Designing a minibinder for a Xanthomonas LprI-like domain

How does a small protein grip a surface crowded with charges? The site on this target, a lysozyme inhibitor LprI-like N-terminal domain-containing protein from Xanthomonas, is largely helical and mixes acidic and basic side chains with a few nonpolar ones. Covering a charged group costs it water, so a binder must offer something in return.

Target sequence: MLRPSYDTCISAAAGVTPTMQDCIDTEYEYQDGRLNTVYKALMAKLGDAEKNALREQQRKWISDRDEQCFYDPDSGQAGRVDAAECRLDMTAKRADELEAR

Starting binder, 82 residues: MDKEEFEKLEKAFAFYLAFTMSQPGSSPEEKKFAEKILKKLEKLKKSGISDKEKLFLLKLLIRIFQSFMNPDKIHSDYIFLN

Backbone model:
């Protein structure tokens, strides 16, 4: 789940792109760290075969996120924020999914 | 500055991607992903966006590739430069 402080940050940005990007970057650092933490905790509980399966699932997920949330520099500056939000949302959702296992 | 840092990192990253694609120890999936990332790097190099944005996106591409290659490790911005 995204933190309530993120929603507050975005509201306060009032559509100002550099400020919105700061909000997204701050929440991404938290959610990326959270994902890393829950991934490691899950790996520690798994046997070797299940570790290998989770690792391959994570590789596929990283590739899927890159493809879905890629910022194409030819698509204009508005796409940068959209791509960053996409990456943030997918990362937080993945952390929730792994945490539930 | 940003242009010089971009050029230095881009050369190192392009070499690393090419090495991954040519090395017998790389899996087909790793080679395929490296090829995808290299195409994005080539497009980034030719883009008209600012040097600051190029450098940011280059560092992002490096992080994405590192995370794919080693999901078990905590990320590093410059793992192959140091």
């Amino acid at each position: 789940m995204l933190r309530p402080s993120y929603d507050t940050c975005i509201s306060a940005a009032a559509g100002v792109t550099p400020t919105m990007q700061d909000c997204i970057d701050t929440e991404y650092e938290y959610q990326d760290g959270r994902l890393n933490t829950v991934y490691k905790a899950l790996m520690a509980k798994l046997g070797d075969a299940e570790k290998n399966a989770l690792r391959e699932q994570q590789r596929k997920w990283i590739s899927d996120r890159d493809e879905q949330c890629f910022y194409d520099p030819d698509s204009g500056q508005a796409g940068r924020v959209d791509a960053a939000e996409c990456r943030l949302d997918m990362t937080a959702k993945r952390a929730d999914e792994l945490e539930a296992r | 500055m940003d242009k010089e840092e971009f050029e230095k990192l881009e050369k190192a990253f392009a070499f690393y991607l090419a090495f991954t694609m040519s090395q017998p120890g790389s899996s087909p999936e790793e080679k395929k992903f490296a090829e995808k990332i290299l195409k994005k790097l080539e497009k980034l190099k030719k883009s008209g966006i600012s040097d600051k944005e190029k450098l940011f996106l280059l560092k992002l591409l490096i992080r994405i590739f590192q995370s794919f290659m080693n999901p078990d490790k905590i990320h590093s911005d410059y793992i192959f430069l140091n």

Every structure and binding effect here comes from computation, not experiment. Each round mutates the working design, the best binder so far, and is judged against it.

Round 1. Is Leu44 to Lys predicted to weaken or strengthen association with the target? It weakens it greatly, leaving no reliable bound model. Leu44, in the binder's second helix, only grazes target Pro73, so contacts explain little. The leucine may support the binder's own fold, where a charge would fit badly.

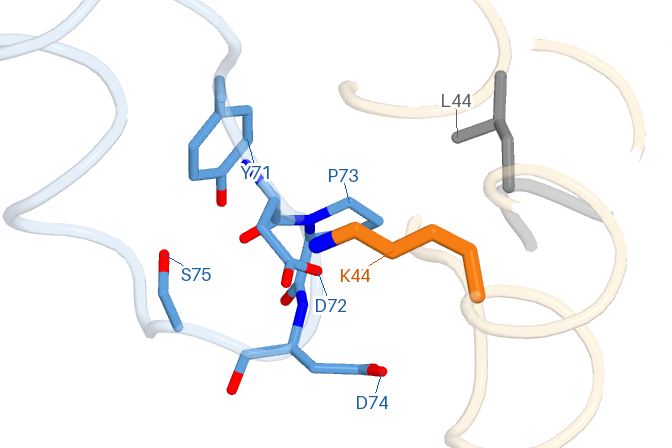
Leu44 to Lys, overlaid on the earlier pose near target Pro73, with the old side chain gray, the new orange and target residues blue. Only one of the repeated predictions is pictured each time, with dashes for its possible hydrogen bonds; the description keeps to bonds found in a majority of the models.

Round 2. With Phe68 to Tyr, is predicted binding increased, decreased or unchanged? Increased, and this becomes the working design. Both rings, in the third helix, lie against target Arg59 and Ile62, and the backbone hydrogen bond to that arginine persists. No new contact explains the gain, though a hydroxyl may suit these polar surroundings.

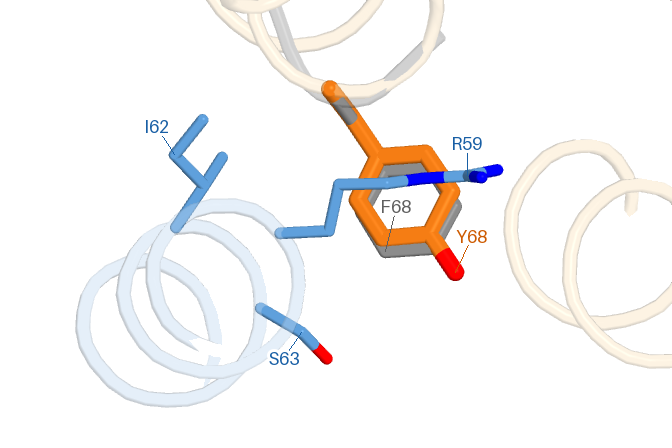
Phe68 to Tyr beside target Arg59, Ile62 and Ser63.

Round 3. Does Pro71 to Trp enhance predicted binding? No, it reduces it sharply, and no dependable pose emerges. Pro71, in the loop after the third helix, nestles against target Arg55, Gln58 and Arg59. Tryptophan is probably too bulky there, and it gives up proline's backbone rigidity.

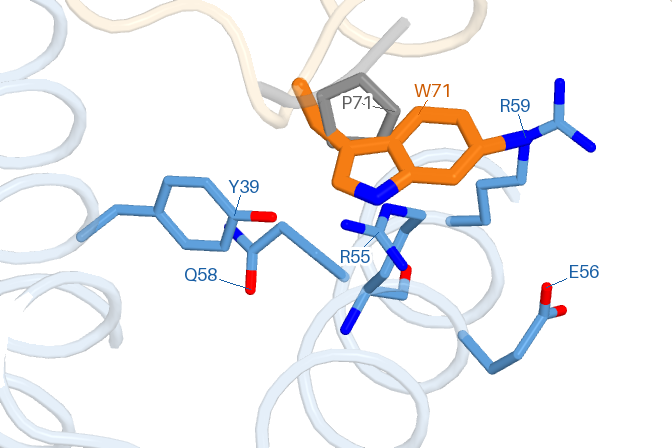
Pro71 to Trp near target Arg55, Gln58 and Arg59.

Round 4. Does Ile49 to Gln loosen or tighten the modelled association? It loosens it. Ile49, in the loop between the second and third helices, rests on target Pro73. Glutamine keeps that contact and hydrogen bonds to the proline's backbone and target Arg80, while binder Met69 gains a backbone bond to target Arg59. These bonds may not repay the cost of stripping water from an amide.

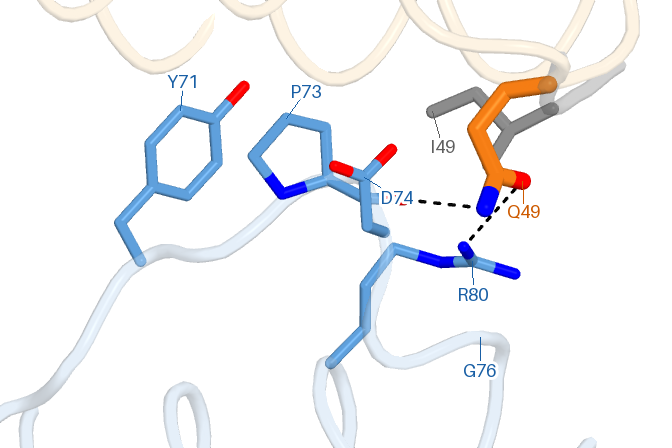
Ile49 to Gln beside target Pro73 and Arg80.

Round 5. Does Leu60 to Met leave computed binding higher, lower or unchanged? Essentially unchanged, so leucine stays. Either side chain reaches from the third helix to target Arg87, and neither offers its charged tip a strong partner.

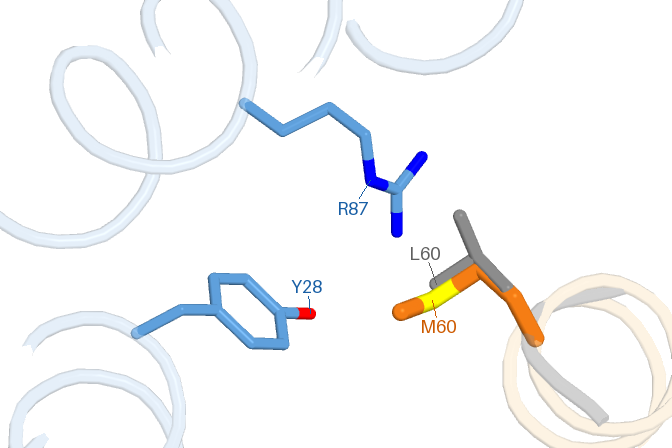
Leu60 to Met near target Tyr28 and Arg87.

Round 6. Do Ile37 to Leu, Ile49 to Leu, Glu53 to Met and Ile74 to Val together enhance predicted binding? No, they reduce it greatly. Position 37 still skims target Asp66, and 49 still meets target Pro73. In the third helix, Met53 touches target Arg80 but loses glutamate's salt bridge to it and hydrogen bond to target Gln77. Val74 nearly loses touch with target Lys40. The missing charge is a plausible cause, but it is not isolated.

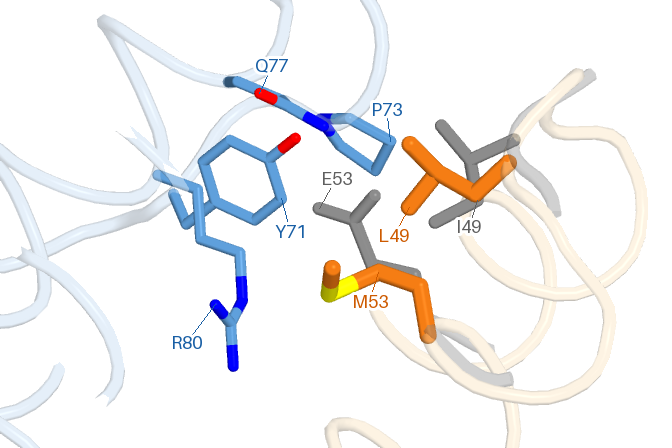
Glu53 to Met and Ile49 to Leu near target Pro73, Gln77 and Arg80.

Round 7. Is Phe33 to Met expected to weaken or strengthen association? It weakens it. Both residues contact target Ser63 from the second helix, but a flat, rigid ring probably covers that surface better than a flexible chain.

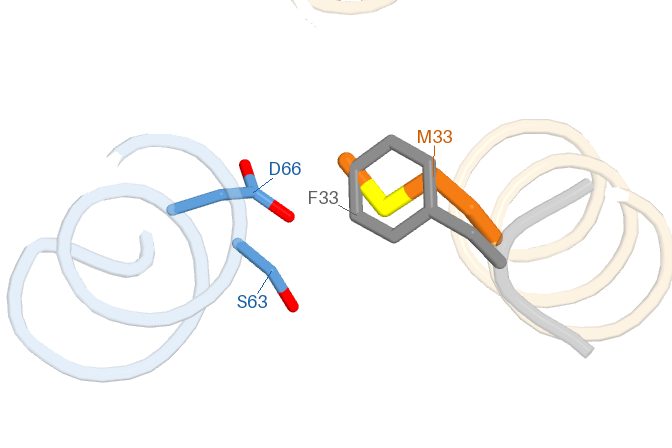
Phe33 to Met beside target Ser63 and Asp66.

Round 8. Is the predicted effect of Leu57 to Val an increase, a decrease or no change? No real change, and leucine remains. Valine still reaches target Tyr71 from the third helix, so a smaller nonpolar group appears sufficient.

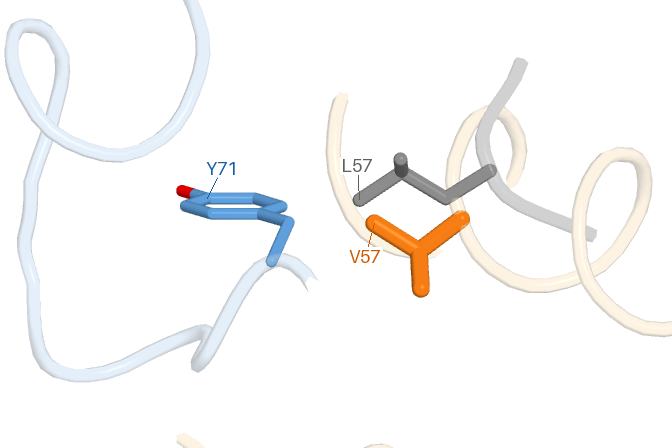
Leu57 to Val beside target Tyr71.

Round 9. Does Leu60 to Gln enhance computed binding? Yes, and the working design adopts it. Glutamine keeps leucine's packing against target Arg87 and adds a hydrogen bond to it, while binder Ile74 picks up target Asn36. Since methionine made little difference, the polar amide is the likely advantage.

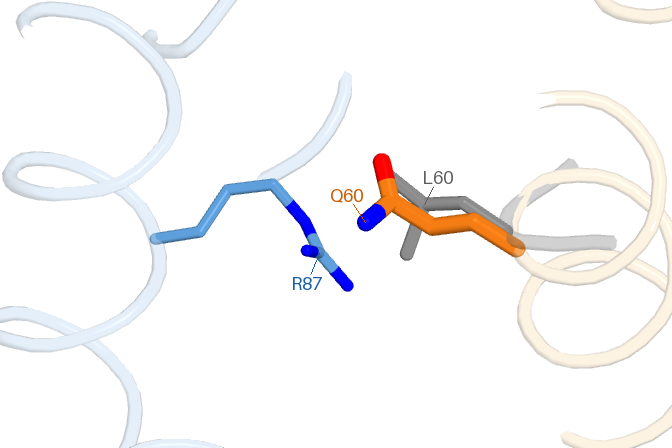
Leu60 to Gln beside target Arg87.

Round 10. Does Tyr68 to Asp weaken or strengthen the predicted association? It weakens it severely, with no convincing complex. An acid might seem a natural partner for target Arg59, but aspartate probably cannot replace the ring's broad contact with that arginine and target Ile62.

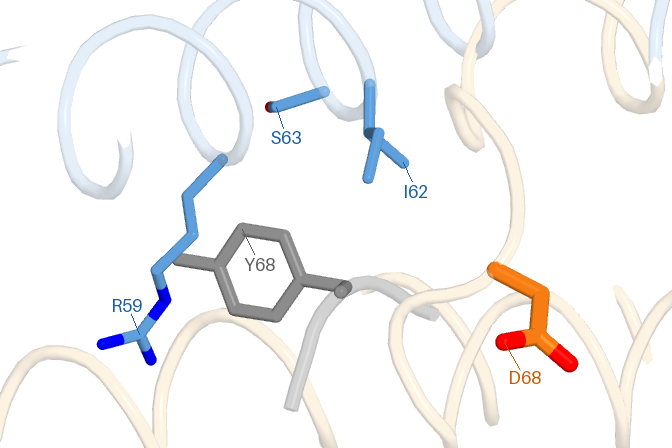
Tyr68 to Asp, overlaid on the earlier pose near target Arg59 and Ile62.

Round 11. With Tyr68 and Gln60 in place, does Leu44 to Lys raise, lower or preserve predicted binding? It lowers it drastically, again without a reliable pose. The leucine still only brushes target Pro73, so a structural role remains the likelier explanation.

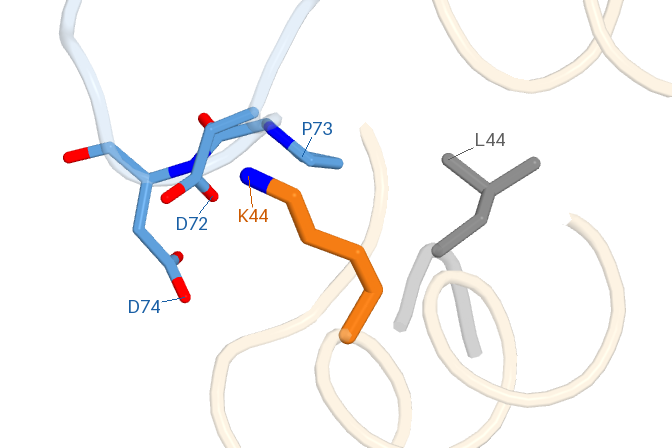
Leu44 to Lys, overlaid on the earlier pose near target Asp72, Pro73 and Asp74.

Round 12. Do Glu10 to Ala, Lys36 to Arg, Glu53 to Asp and Ile64 to Thr enhance modelled binding? Yes, and all are carried forward. In the second helix, Lys36 paired with target Glu67; arginine's broader tip bridges target Asp66 too and hydrogen bonds to the side chain and backbone of target Ser63. Asp53 retains the bridge to target Arg80, and binder Tyr68 now also touches target Ser63. Position 10, in the first helix, makes no lasting contact, and 64, in the third, remains marginal. Arg36 is the most visible change, but cannot be credited alone.

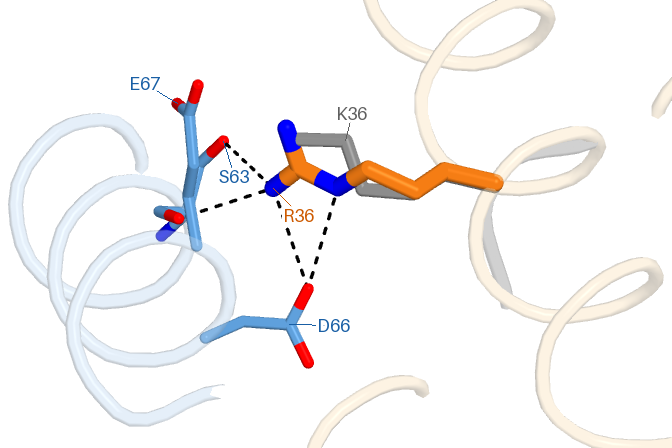
Lys36 to Arg beside target Ser63, Asp66 and Glu67.

Round 13. Is Lys43 to Leu predicted to weaken or strengthen association? It does neither appreciably, so lysine stays. This second-helix position trades a salt bridge to target Asp72 and contact with target Pro73 for packing against target Phe70, apparently an even exchange.

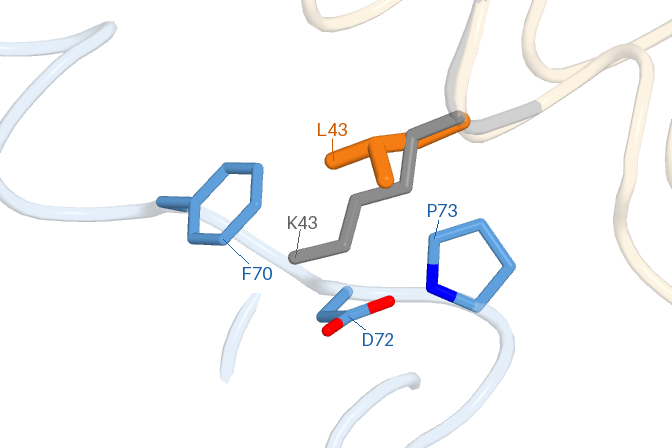
Lys43 to Leu near target Phe70, Asp72 and Pro73.

Round 14. With Lys43 to Arg, Arg63 to Thr, Pro71 to Val and Ile74 to Phe, is computed binding increased, decreased or unchanged? Decreased. Arg43 adds a bridge to target Asp74 but leaves target Pro73, and Val71 keeps proline's partners. Thr63, in the third helix, forfeits salt bridges to target Glu29 and Asp32, while Phe74 drifts off target Asn36 and Lys40. Either loss could contribute.

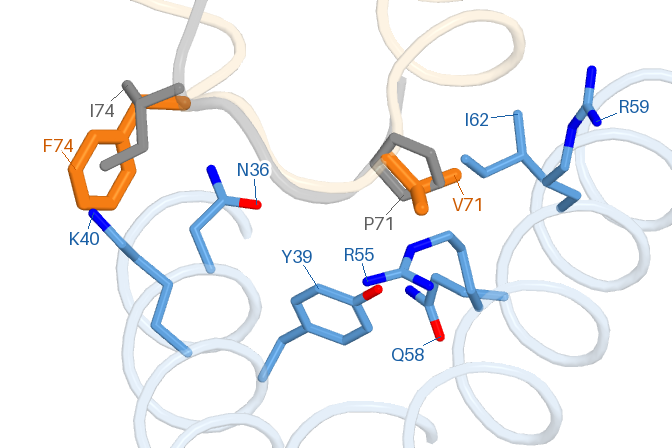
Pro71 to Val and Ile74 to Phe near target Asn36, Lys40, Arg55 and Arg59.

Round 15. Do Leu44 to Ala, Phe56 to Ile, Gln60 to Ser and Tyr68 to Ile enhance predicted binding? No, they reduce it greatly, and no trustworthy pose remains. Every side chain shrinks, including those meeting target Asp25 (Phe56), Arg87 (Gln60) and Arg59, Ile62 and Ser63 (Tyr68). Positions 44 and 68 have been sensitive before, but the effects cannot be separated.

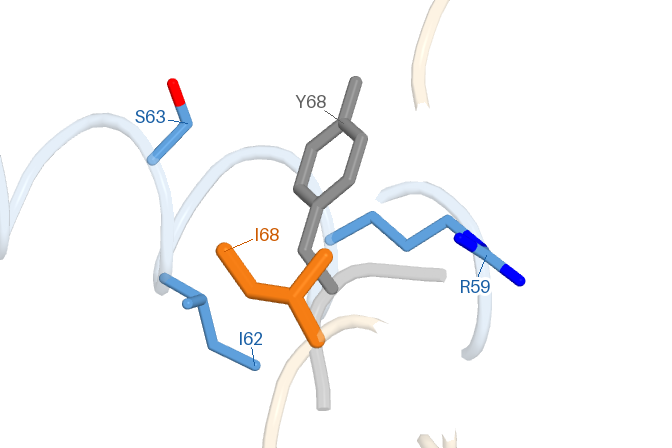
Tyr68 to Ile near target Arg59, Ile62 and Ser63.

Round 16. Do Glu30 to Met, Arg36 to Leu, Gln60 to Ala and Tyr68 to Arg weaken or strengthen the modelled association? They weaken it profoundly, leaving the placement uncertain. The set removes the second helix's salt bridges from Glu30 to target Arg59 and from Arg36 to target Asp66 and Glu67, along with the amide beside target Arg87. It also puts a positive charge near target Arg59, so several causes are plausible.

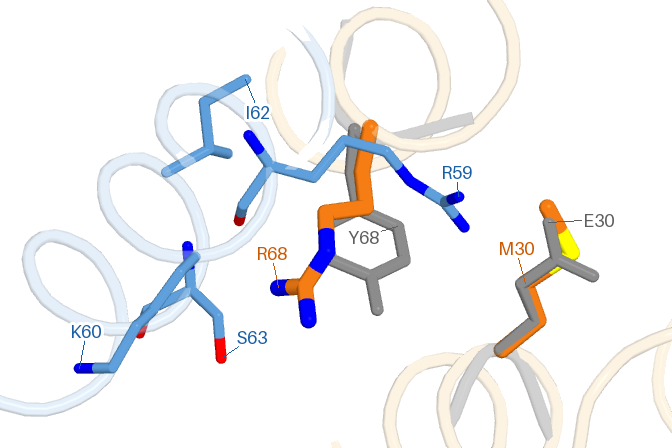
Tyr68 to Arg and Glu30 to Met, overlaid on the earlier pose near target Arg59 and Ile62.

Round 17. Does Lys40 to Phe leave predicted binding higher, lower or unchanged? Lower. From the second helix, lysine bonds to the side chain and backbone of target Asp66 while touching target Phe70. The ring contacts target Phe70, Tyr71 and Pro73 but abandons the aspartate, and binder Ile49 loses the proline. Binder Gln60 regains a lapsed hydrogen bond to target Arg87, yet these gains seem not to offset the losses.

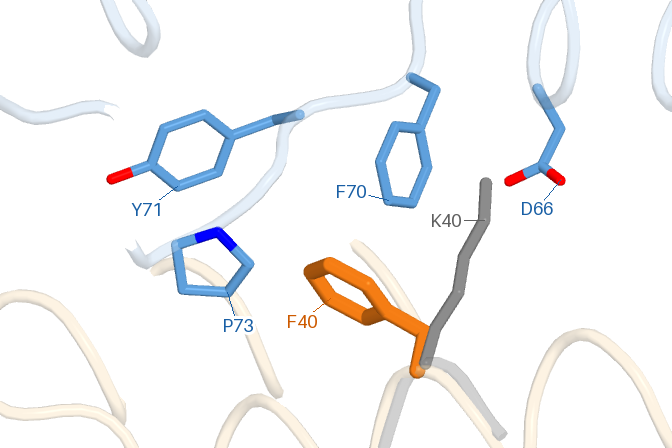
Lys40 to Phe near target Asp66, Phe70, Tyr71 and Pro73.

Round 18. Does Ser67 to Lys enhance computed binding? No, it is essentially unaltered, and serine stays. Lysine extends from the third helix onto target Ile62, which serine only skims, and binder Gln60 again bonds to target Arg87. The new charge finds no salt bridge, which may limit any benefit.

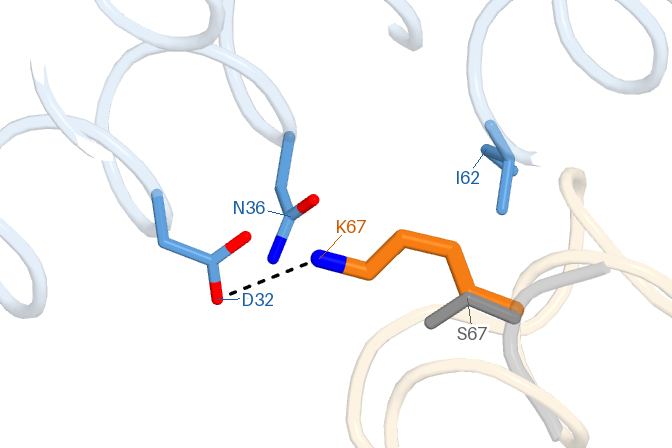
Ser67 to Lys near target Asp32, Asn36 and Ile62.

The best design is that of round 12, with a confidently modelled interface and far better predicted binding than the start. It carries Ala10, Arg36, Asp53, Gln60, Thr64 and Tyr68.

Final sequence: MDKEEFEKLAKAFAFYLAFTMSQPGSSPEEKKFAERILKKLEKLKKSGISDKDKLFLLKQLIRTFQSYMNPDKIHSDYIFLN

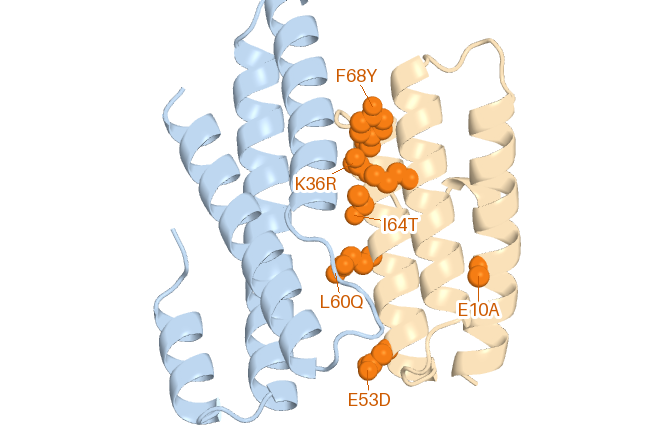
The final complex, with the target pale blue, the binder pale orange and side chains that differ from the start as orange spheres.

What does this target want? The predictions favor an aromatic ring at binder position 68, preferably tyrosine, against target Arg59 and Ile62, with phenylalanine at 33 and compact proline at 71. They favor nonpolar residues at 44 and 49, glutamine at 60 beside target Arg87, and lysine at 40 for target Asp66.

The favored model also matches charges, although these pairs are not tested singly: binder Arg36 with target Asp66 and Glu67, binder Arg63 with target Glu29 and Asp32, and binder acids at 30, 53 and 72 with target Arg59, Arg80 and Arg55, respectively. Binder positions 43, 57 and 67 tolerate some change. The predictions argue against lysine at 44, a charge replacing the ring at 68, great bulk at 71, and trading the salt bridge at 40 for more nonpolar contact.